# Editing a minibinder against UPF0235 protein AAW51_1054

The target, AAW51_1054 from Pseudomonadota, or possibly one domain of it: MDPVLPAYLRRSRRGLEIDVSVVPNASRTQCVGLHDGALRVRLQAPPVDGKANEALLRWVAERLGLPRGQVELLRGQTSRRKTVLACCPDDEALANAMQRLAPEG

The starting binder, 83 residues long: MSEEEIERLAIRILERFIVRLLGEGNENFDGEEVYDKAARILARASGMSEEEAEDLLLDMIWKGDYDKVYRRARRRARRRRRQ

Predicted starting complex, target first:
């Protein structure tokens, strides 16, 4: 039986796909739970000129302990709902990511 | 209401809240608080759920409409504070 992943996470050949729902212009950056199956993230960044997207990718990289270059935006450049790829190719990195991205936990 | 009418209403609601907050000197307001309040008003006026309204507002913000609304609100707020 394969392990059950949260709805906002998917394993792929390149690593871990993470669904997020982003609220820009927040007073501070933080993960605040789930929204429609995606990880709801508040970002202290404006949604212009790619600033919020870049802030999101840096936040994910820092949260997971990955170099910024191993995190990229797969979908949602101009949408509140985005998919981020974190290049973590083994089961240990996956388990670590699941723990570090869990809301309140 | 048509999709276009809903979007115009959403812009007006956002602008009104931002003008009010900036006119009160609250330049560090939490954008999520504004979106949440605006979503409740939009939902009531349009018949959509509050979740659907918030999603629409956020989509408009991500598409780039926020900068226009914020600049307009800032100009109006400056006029209000000088009264």
């Amino acid at each position: 039986m394969d392990p059950v992943l949260p709805a906002y996470l998917r394993r792929s050949r390149r690593g871990l796909e993470i669904d997020v729902s982003v609220v820009p212009n927040a007073s501070r950056t933080q993960c605040v739970g789930l929204h429609d199956g995606a990880l709801r993230v508040r970002l202290q960044a404006p949604p212009v000129d790619g600033k919020a997207n870049e802030a999101l990718l840096r936040w994910v990289a820092e949260r997971l302990g990955l170099p910024r270059g191993q995190v990229e935006l797969l979908r949602g450049q101009t949408s509140r709902r985005k998919t981020v790829l974190a290049c973590c190719p083994d089961d240990e990195a996956l388990a670590n990511a699941m723990q570090r991205l869990a809301p309140e936990g | 209401m048509s999709e276009e009418e809903i979007e115009r209403l959403a812009i007006r609601i956002l602008e009104r809240f931002i003008v009010r907050l900036l006119g009160e000197g609250n330049e560090n307001f939490d954008g999520e608080e504004v979106y949440d309040k605006a979503a409740r008003i939009l939902a009531r006026a349009s018949g959509m759920s509050e979740e659907e309204a918030e999603d629409l507002l956020l989509d408009m913000i991500w598409k780039g409409d926020y900068d226009k609304v914020y600049r307009r609100a800032r100009r109006r707020a400056r006029r209000r504070r000088r009264q």

The site combines the target's strand residues Val23, Pro24, His35 and Arg42 with loops bearing Asn25, Pro47 and Arg80. The binder meets it mainly through helices 2 and 3.

Every structure and outcome here is a computational prediction, not a measurement. Each trial edits the parent sequence, the best design so far. Residues belong to the binder unless marked as the target's.

## Glutamate 54 to phenylalanine, tryptophan 62 to leucine

Q: On helix 3, Glu54 grazes target Arg40, while Trp62 hydrogen-bonds to the target's Val22 backbone and packs broadly around it. What follows from replacing both?

A: The predicted effect is neutral, so the parent sequence stays. Phe54 still only grazes. Leu62 loses the hydrogen bond but keeps target Val22, Pro24, Pro47 and Arg80, which may be packing enough.

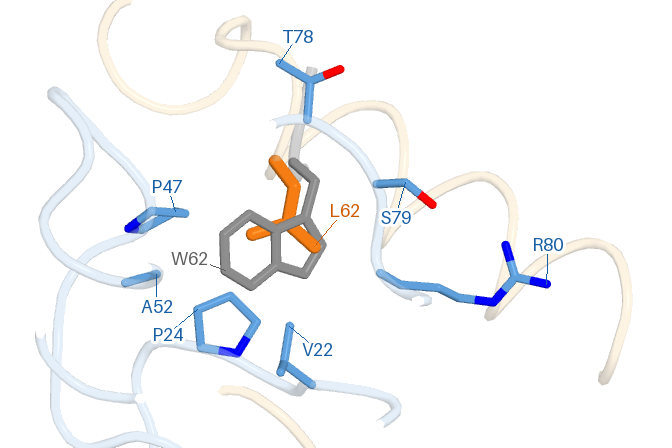
Tryptophan 62 to leucine near target Val22, Pro47 and Arg80, with the old side chain gray, the new orange and target residues blue. Dashes in these pictures mark polar contacts in a single prediction; a bond that most other predictions lack is treated as absent in the text.

## Glutamate 51 to aspartate, tyrosine 66 to phenylalanine

Q: Glu51 on helix 3 rests against target His35, and Tyr66 on helix 4 brushes target Asn25. Does trimming them matter?

A: By the model, binding is about as likely, and neither edit is kept. Phe66 retains the faint contact, while Asp51 loses the histidine, suggesting that this packing is dispensable here.

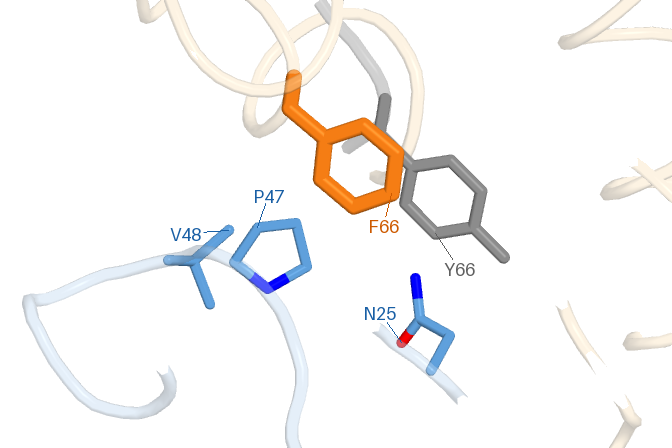
Tyrosine 66 to phenylalanine near target Asn25, Pro47 and Val48.

## Tryptophan 62 to leucine, aspartate 67 to arginine

Q: Trp62 covers the patch around target Pro47, and Asp67 on helix 4 skims target Val48. How does this pairing fare?

A: The predicted effect is positive, and both edits are kept. Leu62 contacts target Pro47, Ser79 and Arg80, while Arg67 has no steady partner. Glu51 gains a hydrogen bond to target His35, and Asp59 one to the target's Arg80 backbone. Helix 3 may sit better, though neither edit can claim sole credit.

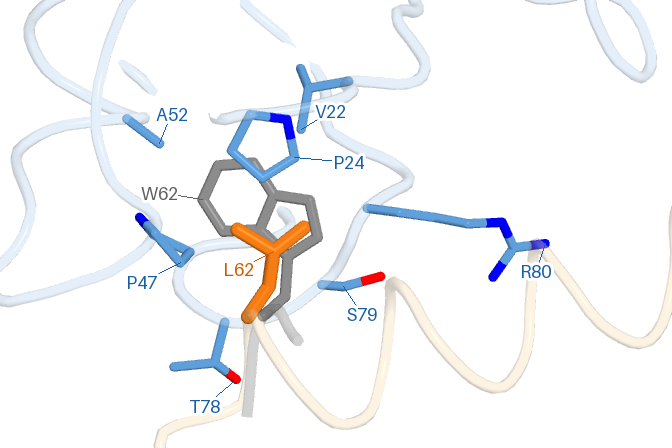
Tryptophan 62 to leucine near target Pro47, Ser79 and Arg80.

## Aspartate 55 to leucine, leucine 62 to phenylalanine

Q: Asp55 on helix 3 hydrogen-bonds to target His35 and forms a salt bridge with target Arg80, which Leu62 also touches. What does more hydrophobic bulk do?

A: The model makes this design less likely to bind, and it is dropped. Phe62 packs more widely, but Leu55 makes neither polar interaction, and Asp59 loses its backbone bond. Those losses probably outweigh the added packing.

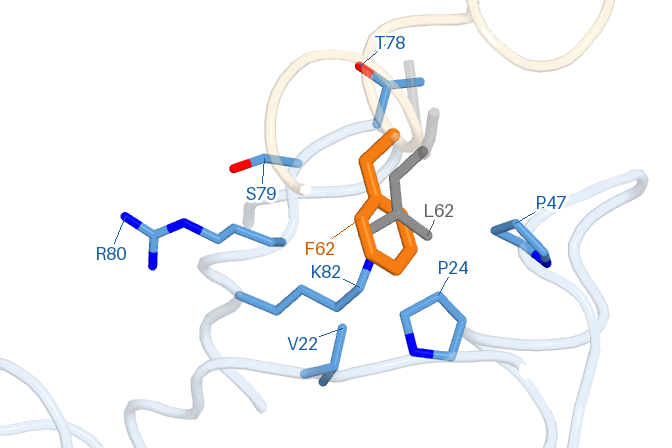
Leucine 62 to phenylalanine near target Val22, Pro47 and Lys82.

## Leucine 21 to valine, tyrosine 66 to tryptophan

Q: Leu21 on helix 1 lies against target Asn25, while Tyr66 now has no steady contact. What if one shrinks and the other grows?

A: The predicted effect is negative, so the parent sequence stands. The binder cannot be placed reliably, leaving no contacts to explain why.

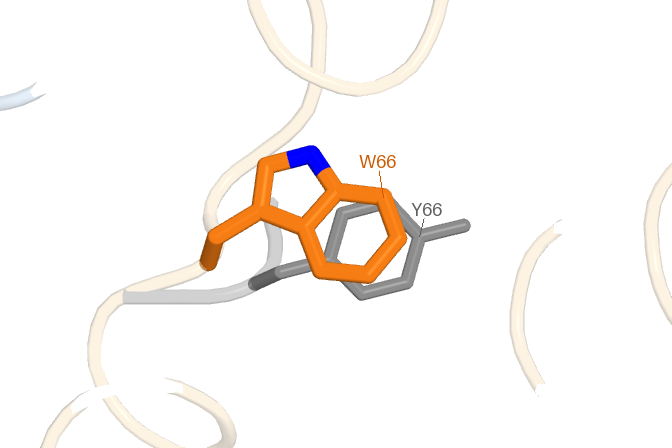
Tyrosine 66 to tryptophan, overlaid on the parent sequence's pose.

## Aspartate 30 to glutamate, aspartate 59 to tryptophan

Q: Loop residue Asp30 currently has no stable partner. Asp59 on helix 3 hydrogen-bonds to target Ser79 and holds target Arg80 by both backbone and charge. How do larger replacements fare?

A: Binding becomes far less likely, by the model, and both edits are discarded. No dependable arrangement emerges. Losing the acid at 59 is a plausible cause, though this trial does not isolate it.

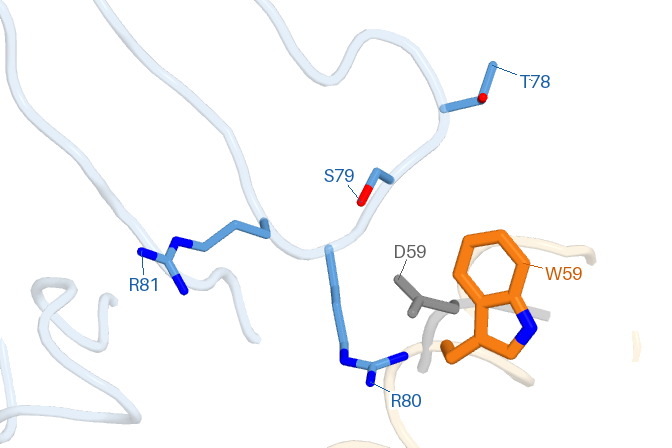
Aspartate 59 to tryptophan near target Thr78, Ser79 and Arg80.

## Glutamate 27 to threonine, glutamate 51 to tyrosine

Q: Glu27, in a loop, makes no lasting contact, while Glu51 touches and hydrogen-bonds to target His35. What happens without these two acids?

A: The predicted effect is strongly negative, and neither edit survives. The binder's placement is uncertain. Since aspartate is tolerated at 51, tyrosine's bulk or the lost negative charge may be responsible.

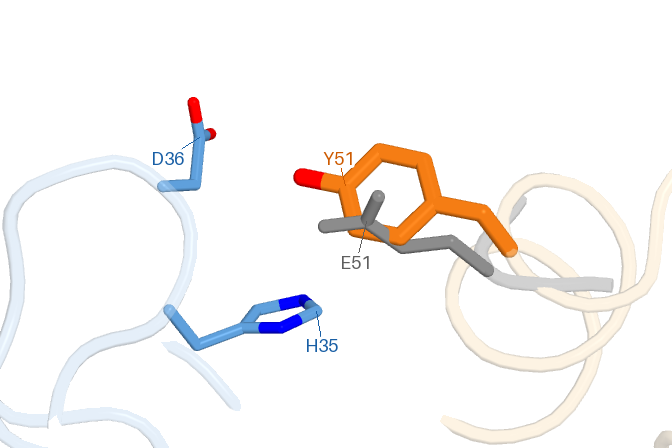
Glutamate 51 to tyrosine, overlaid on the parent sequence's pose near target His35 and Asp36.

## Asparagine 28 to serine, arginine 67 to lysine

Q: Neither loop residue Asn28 nor Arg67 steadily touches the target. Do two conservative edits register?

A: The design is less likely to bind, by the model, and is set aside. Lys67 gains a salt bridge with target Asp49, but target His35 loses its hydrogen bond from Glu51 and its packing with Asp55. A gain in one place may be costing more elsewhere.

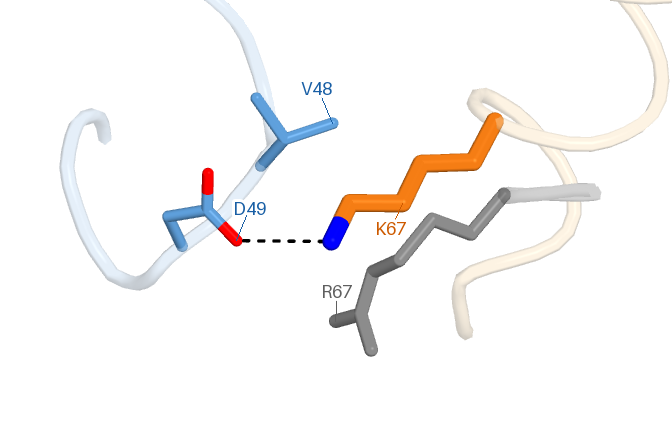
Arginine 67 to lysine near target Val48 and Asp49.

## Glutamate 54 to phenylalanine

Q: Glu54 now forms a salt bridge with target Arg40. What does an aromatic ring do in its place?

A: The predicted effect is neutral, and the parent sequence is unchanged. Phe54 settles against target Val23, so hydrophobic packing apparently offsets the lost charge pair.

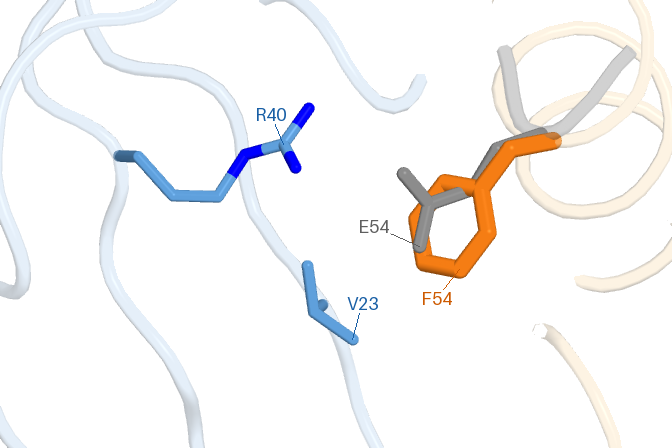
Glutamate 54 to phenylalanine near target Val23 and Arg40.

## Isoleucine 61 to valine, tyrosine 66 to tryptophan

Q: Ile61 on helix 3 leans on target Pro47, while Tyr66 lacks a steady partner. What comes of shrinking the first and enlarging the second?

A: By the model, the design is more likely to bind, and both edits carry forward. Val61 keeps the proline, Trp66 makes no firm contact, and Phe29 now meets target Asn25, perhaps through a small repacking. With Trp66 tolerated here, suspicion for its earlier setback shifts toward Val21.

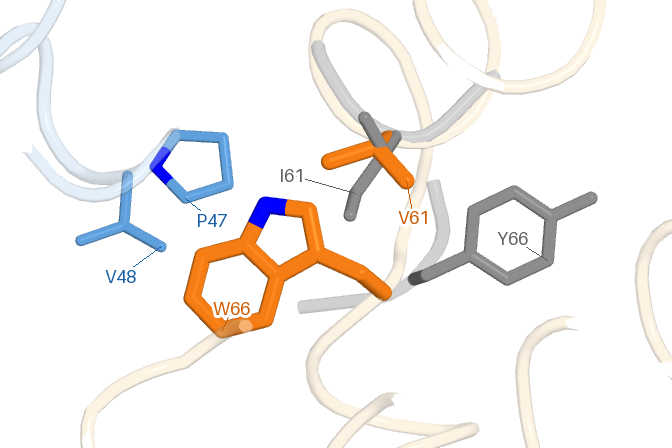
Isoleucine 61 to valine and tyrosine 66 to tryptophan near target Pro47 and Val48.

## Aspartate 36 to arginine, valine 69 to isoleucine

Q: Neither Asp36 on helix 2 nor Val69 on helix 4 holds on to the target. Does editing them change anything?

A: The predicted effect is positive, and both join the parent sequence. Neither gains a steady contact, so the benefit may be indirect. Glu32 reaches target Val23, Leu62 reaches target Val22, and Tyr35 hydrogen-bonds to the target's Pro24 backbone, while some contacts with target Asn25 disappear.

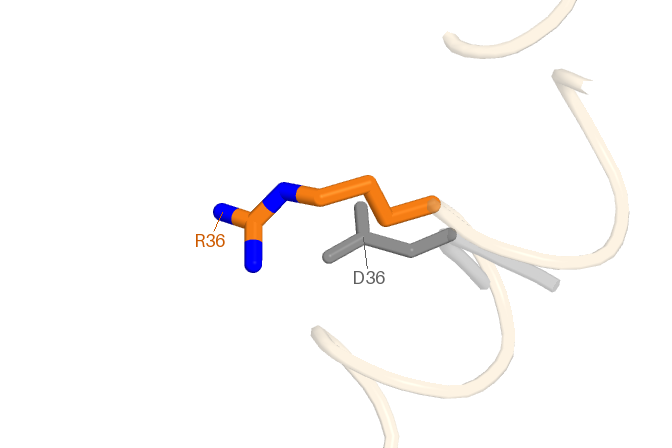
Aspartate 36 to arginine, with no target residue close enough to draw.

## Tyrosine 35 to leucine, aspartate 59 to histidine

Q: Tyr35 on helix 2 covers target Val23 and Pro24, hydrogen-bonding to that proline's backbone and to target Asn25. Asp59 holds target Ser79 and Arg80. How do the substitutes compare?

A: The model finds binding far less likely, and the pair is rejected. There is no trustworthy structure to inspect, but leucine lacks the hydroxyl and histidine the negative charge, so either could undo a polar anchor.

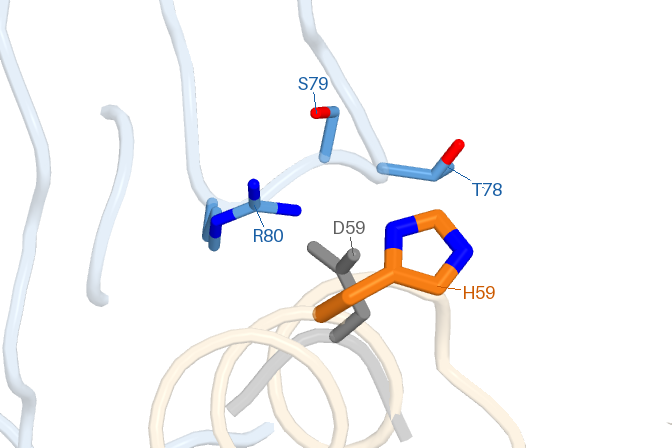
Aspartate 59 to histidine near target Thr78, Ser79 and Arg80.

## Glutamate 51 to histidine, aspartate 55 to glutamine

Q: Both acids contact target His35, and Asp55 also pairs with target Arg80. Can other polar side chains do the job?

A: The predicted effect is strongly negative, so the acids stay. His51 still touches the target histidine, but Gln55 loses its bond there and trades the salt bridge for a hydrogen bond. Asp59 also releases target Ser79. Although Glu54 gains a bridge to target Arg40, polarity seems a poor substitute for charge here.

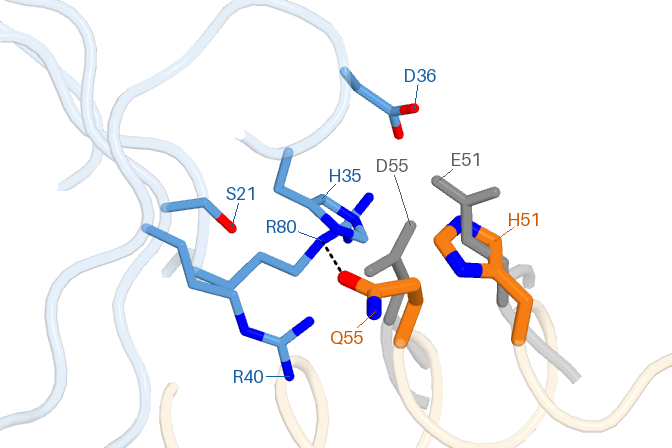
Glutamate 51 to histidine and aspartate 55 to glutamine near target His35, Arg40 and Arg80.

## Valine 19 to alanine

Q: Val19 on helix 1 has no lasting contact with the target. What does a smaller residue do?

A: Binding is more likely, by the model, and Ala19 is kept. The contacts are unchanged and do not explain it. Alanine suits helices better than valine does, so it may steady the fold.

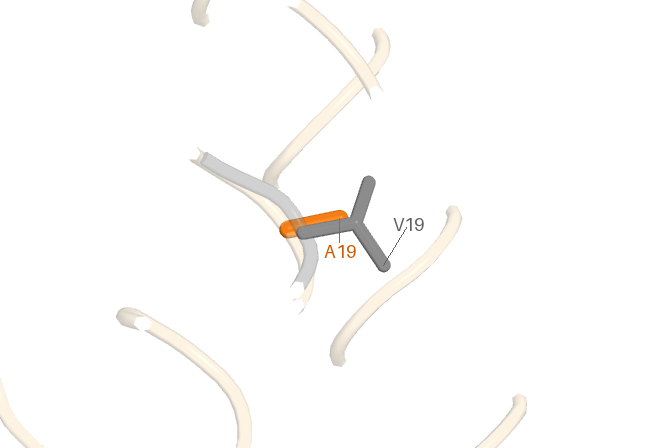
Valine 19 to alanine, with no target residue in range.

## Tyrosine 35 to glycine, aspartate 55 to glutamate

Q: Tyr35 engages target Val23, Pro24 and Asn25, while Asp55 links target His35 and Arg80. What if the ring goes and the acid lengthens?

A: The predicted effect is large and negative, and the parent sequence remains. The model finds no convincing placement. Glycine removes the tyrosine's contacts and may loosen helix 2, so Glu55 cannot be judged separately.

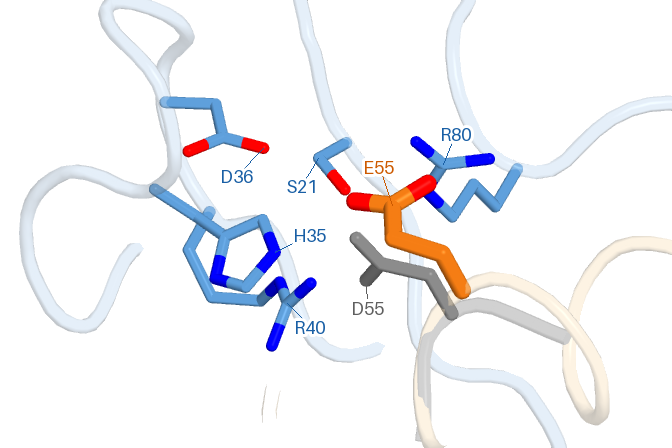
Aspartate 55 to glutamate, overlaid on the parent sequence's pose near target His35, Arg40 and Arg80.

## Glutamate 54 to phenylalanine, aspartate 65 to phenylalanine

Q: Glu54 now only brushes target Arg40, and Asp65 on helix 4 has no steady partner. How do two rings fare?

A: This design is more likely to bind, by the model, and both edits are adopted. Phe54 rests on target Val23, while Phe65 makes no stable contact. Glu32 loses packing with target Arg42, and Arg36 sits near the like-charged target Arg40. With no salt bridge to surrender at 54, the ring may now be a net gain, though Phe65 could also contribute.

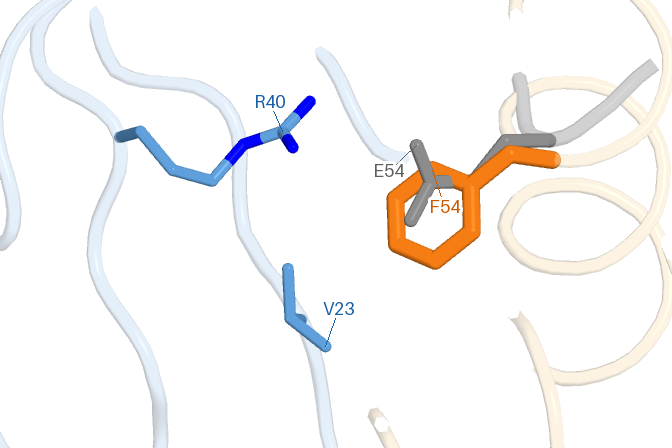
Glutamate 54 to phenylalanine beside target Val23 and Arg40.

## Isoleucine 6 to valine, arginine 80 to leucine

Q: Ile6 on helix 1 and the binder's own Arg80 on helix 4 make no steady target contact. Does replacing them matter?

A: The predicted effect is neutral, and neither is kept. The new residues also stay off the target, which probably accounts for it.

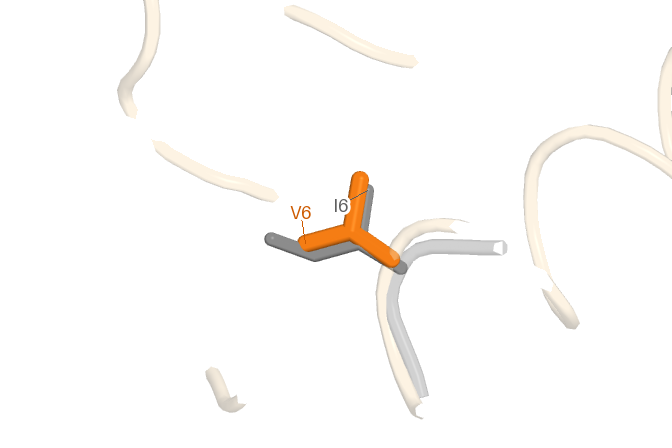
Isoleucine 6 to valine, with no target residue nearby.

## What the target wants

The best design overall: MSEEEIERLAIRILERFIARLLGEGNENFDGEEVYRKAARILARASGMSEEEAFDLLLDMVLKGFWRKIYRRARRRARRRRRQ

By the model, it is far more likely to bind than the starting binder, and its interface is confidently predicted. It carries Ala19, Arg36, Phe54, Val61, Leu62, Phe65, Trp66, Arg67 and Ile69. In this complex, Trp66 touches target Asn25, Pro47 and Val48, and Arg67 pairs with target Asp49, contacts absent when those edits first enter.

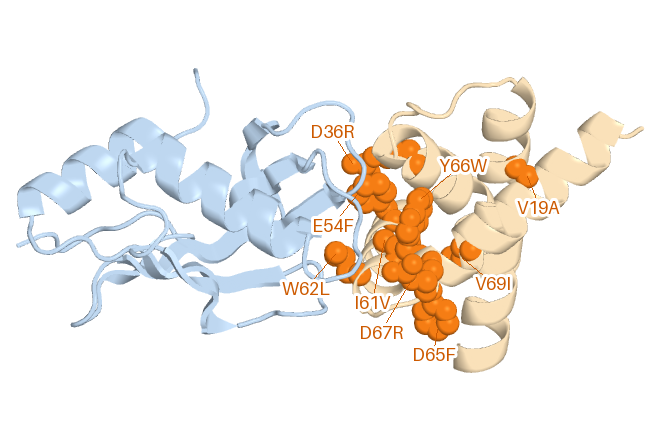
The final complex, with the target pale blue, the binder pale orange and side chains changed from the start as orange spheres.

The predictions favor acids facing the target's arginines: Asp55 and Asp59 at target Arg80, and Asp30 and Glu32 at target Arg42, with another acid at 51 near target His35. They favor tyrosine at 35, whose ring and hydroxyl suit target Val23, Pro24 and Asn25, alongside the backbone hydrogen bond from Gly31 to that asparagine.

Around these anchors they favor hydrophobic side chains: Phe54 and Leu58 on target Val23, and Val61, Leu62 and Trp66 around target Pro47. Leucine is large enough at 62, and alanine is preferred to valine at 19, away from the interface.

Although the evidence comes from paired edits, the predictions argue against removing the charge at 51, 55 or 59, replacing Tyr35 with a nonaromatic residue, or adding contacts at the expense of the polar network around target His35 and Arg80.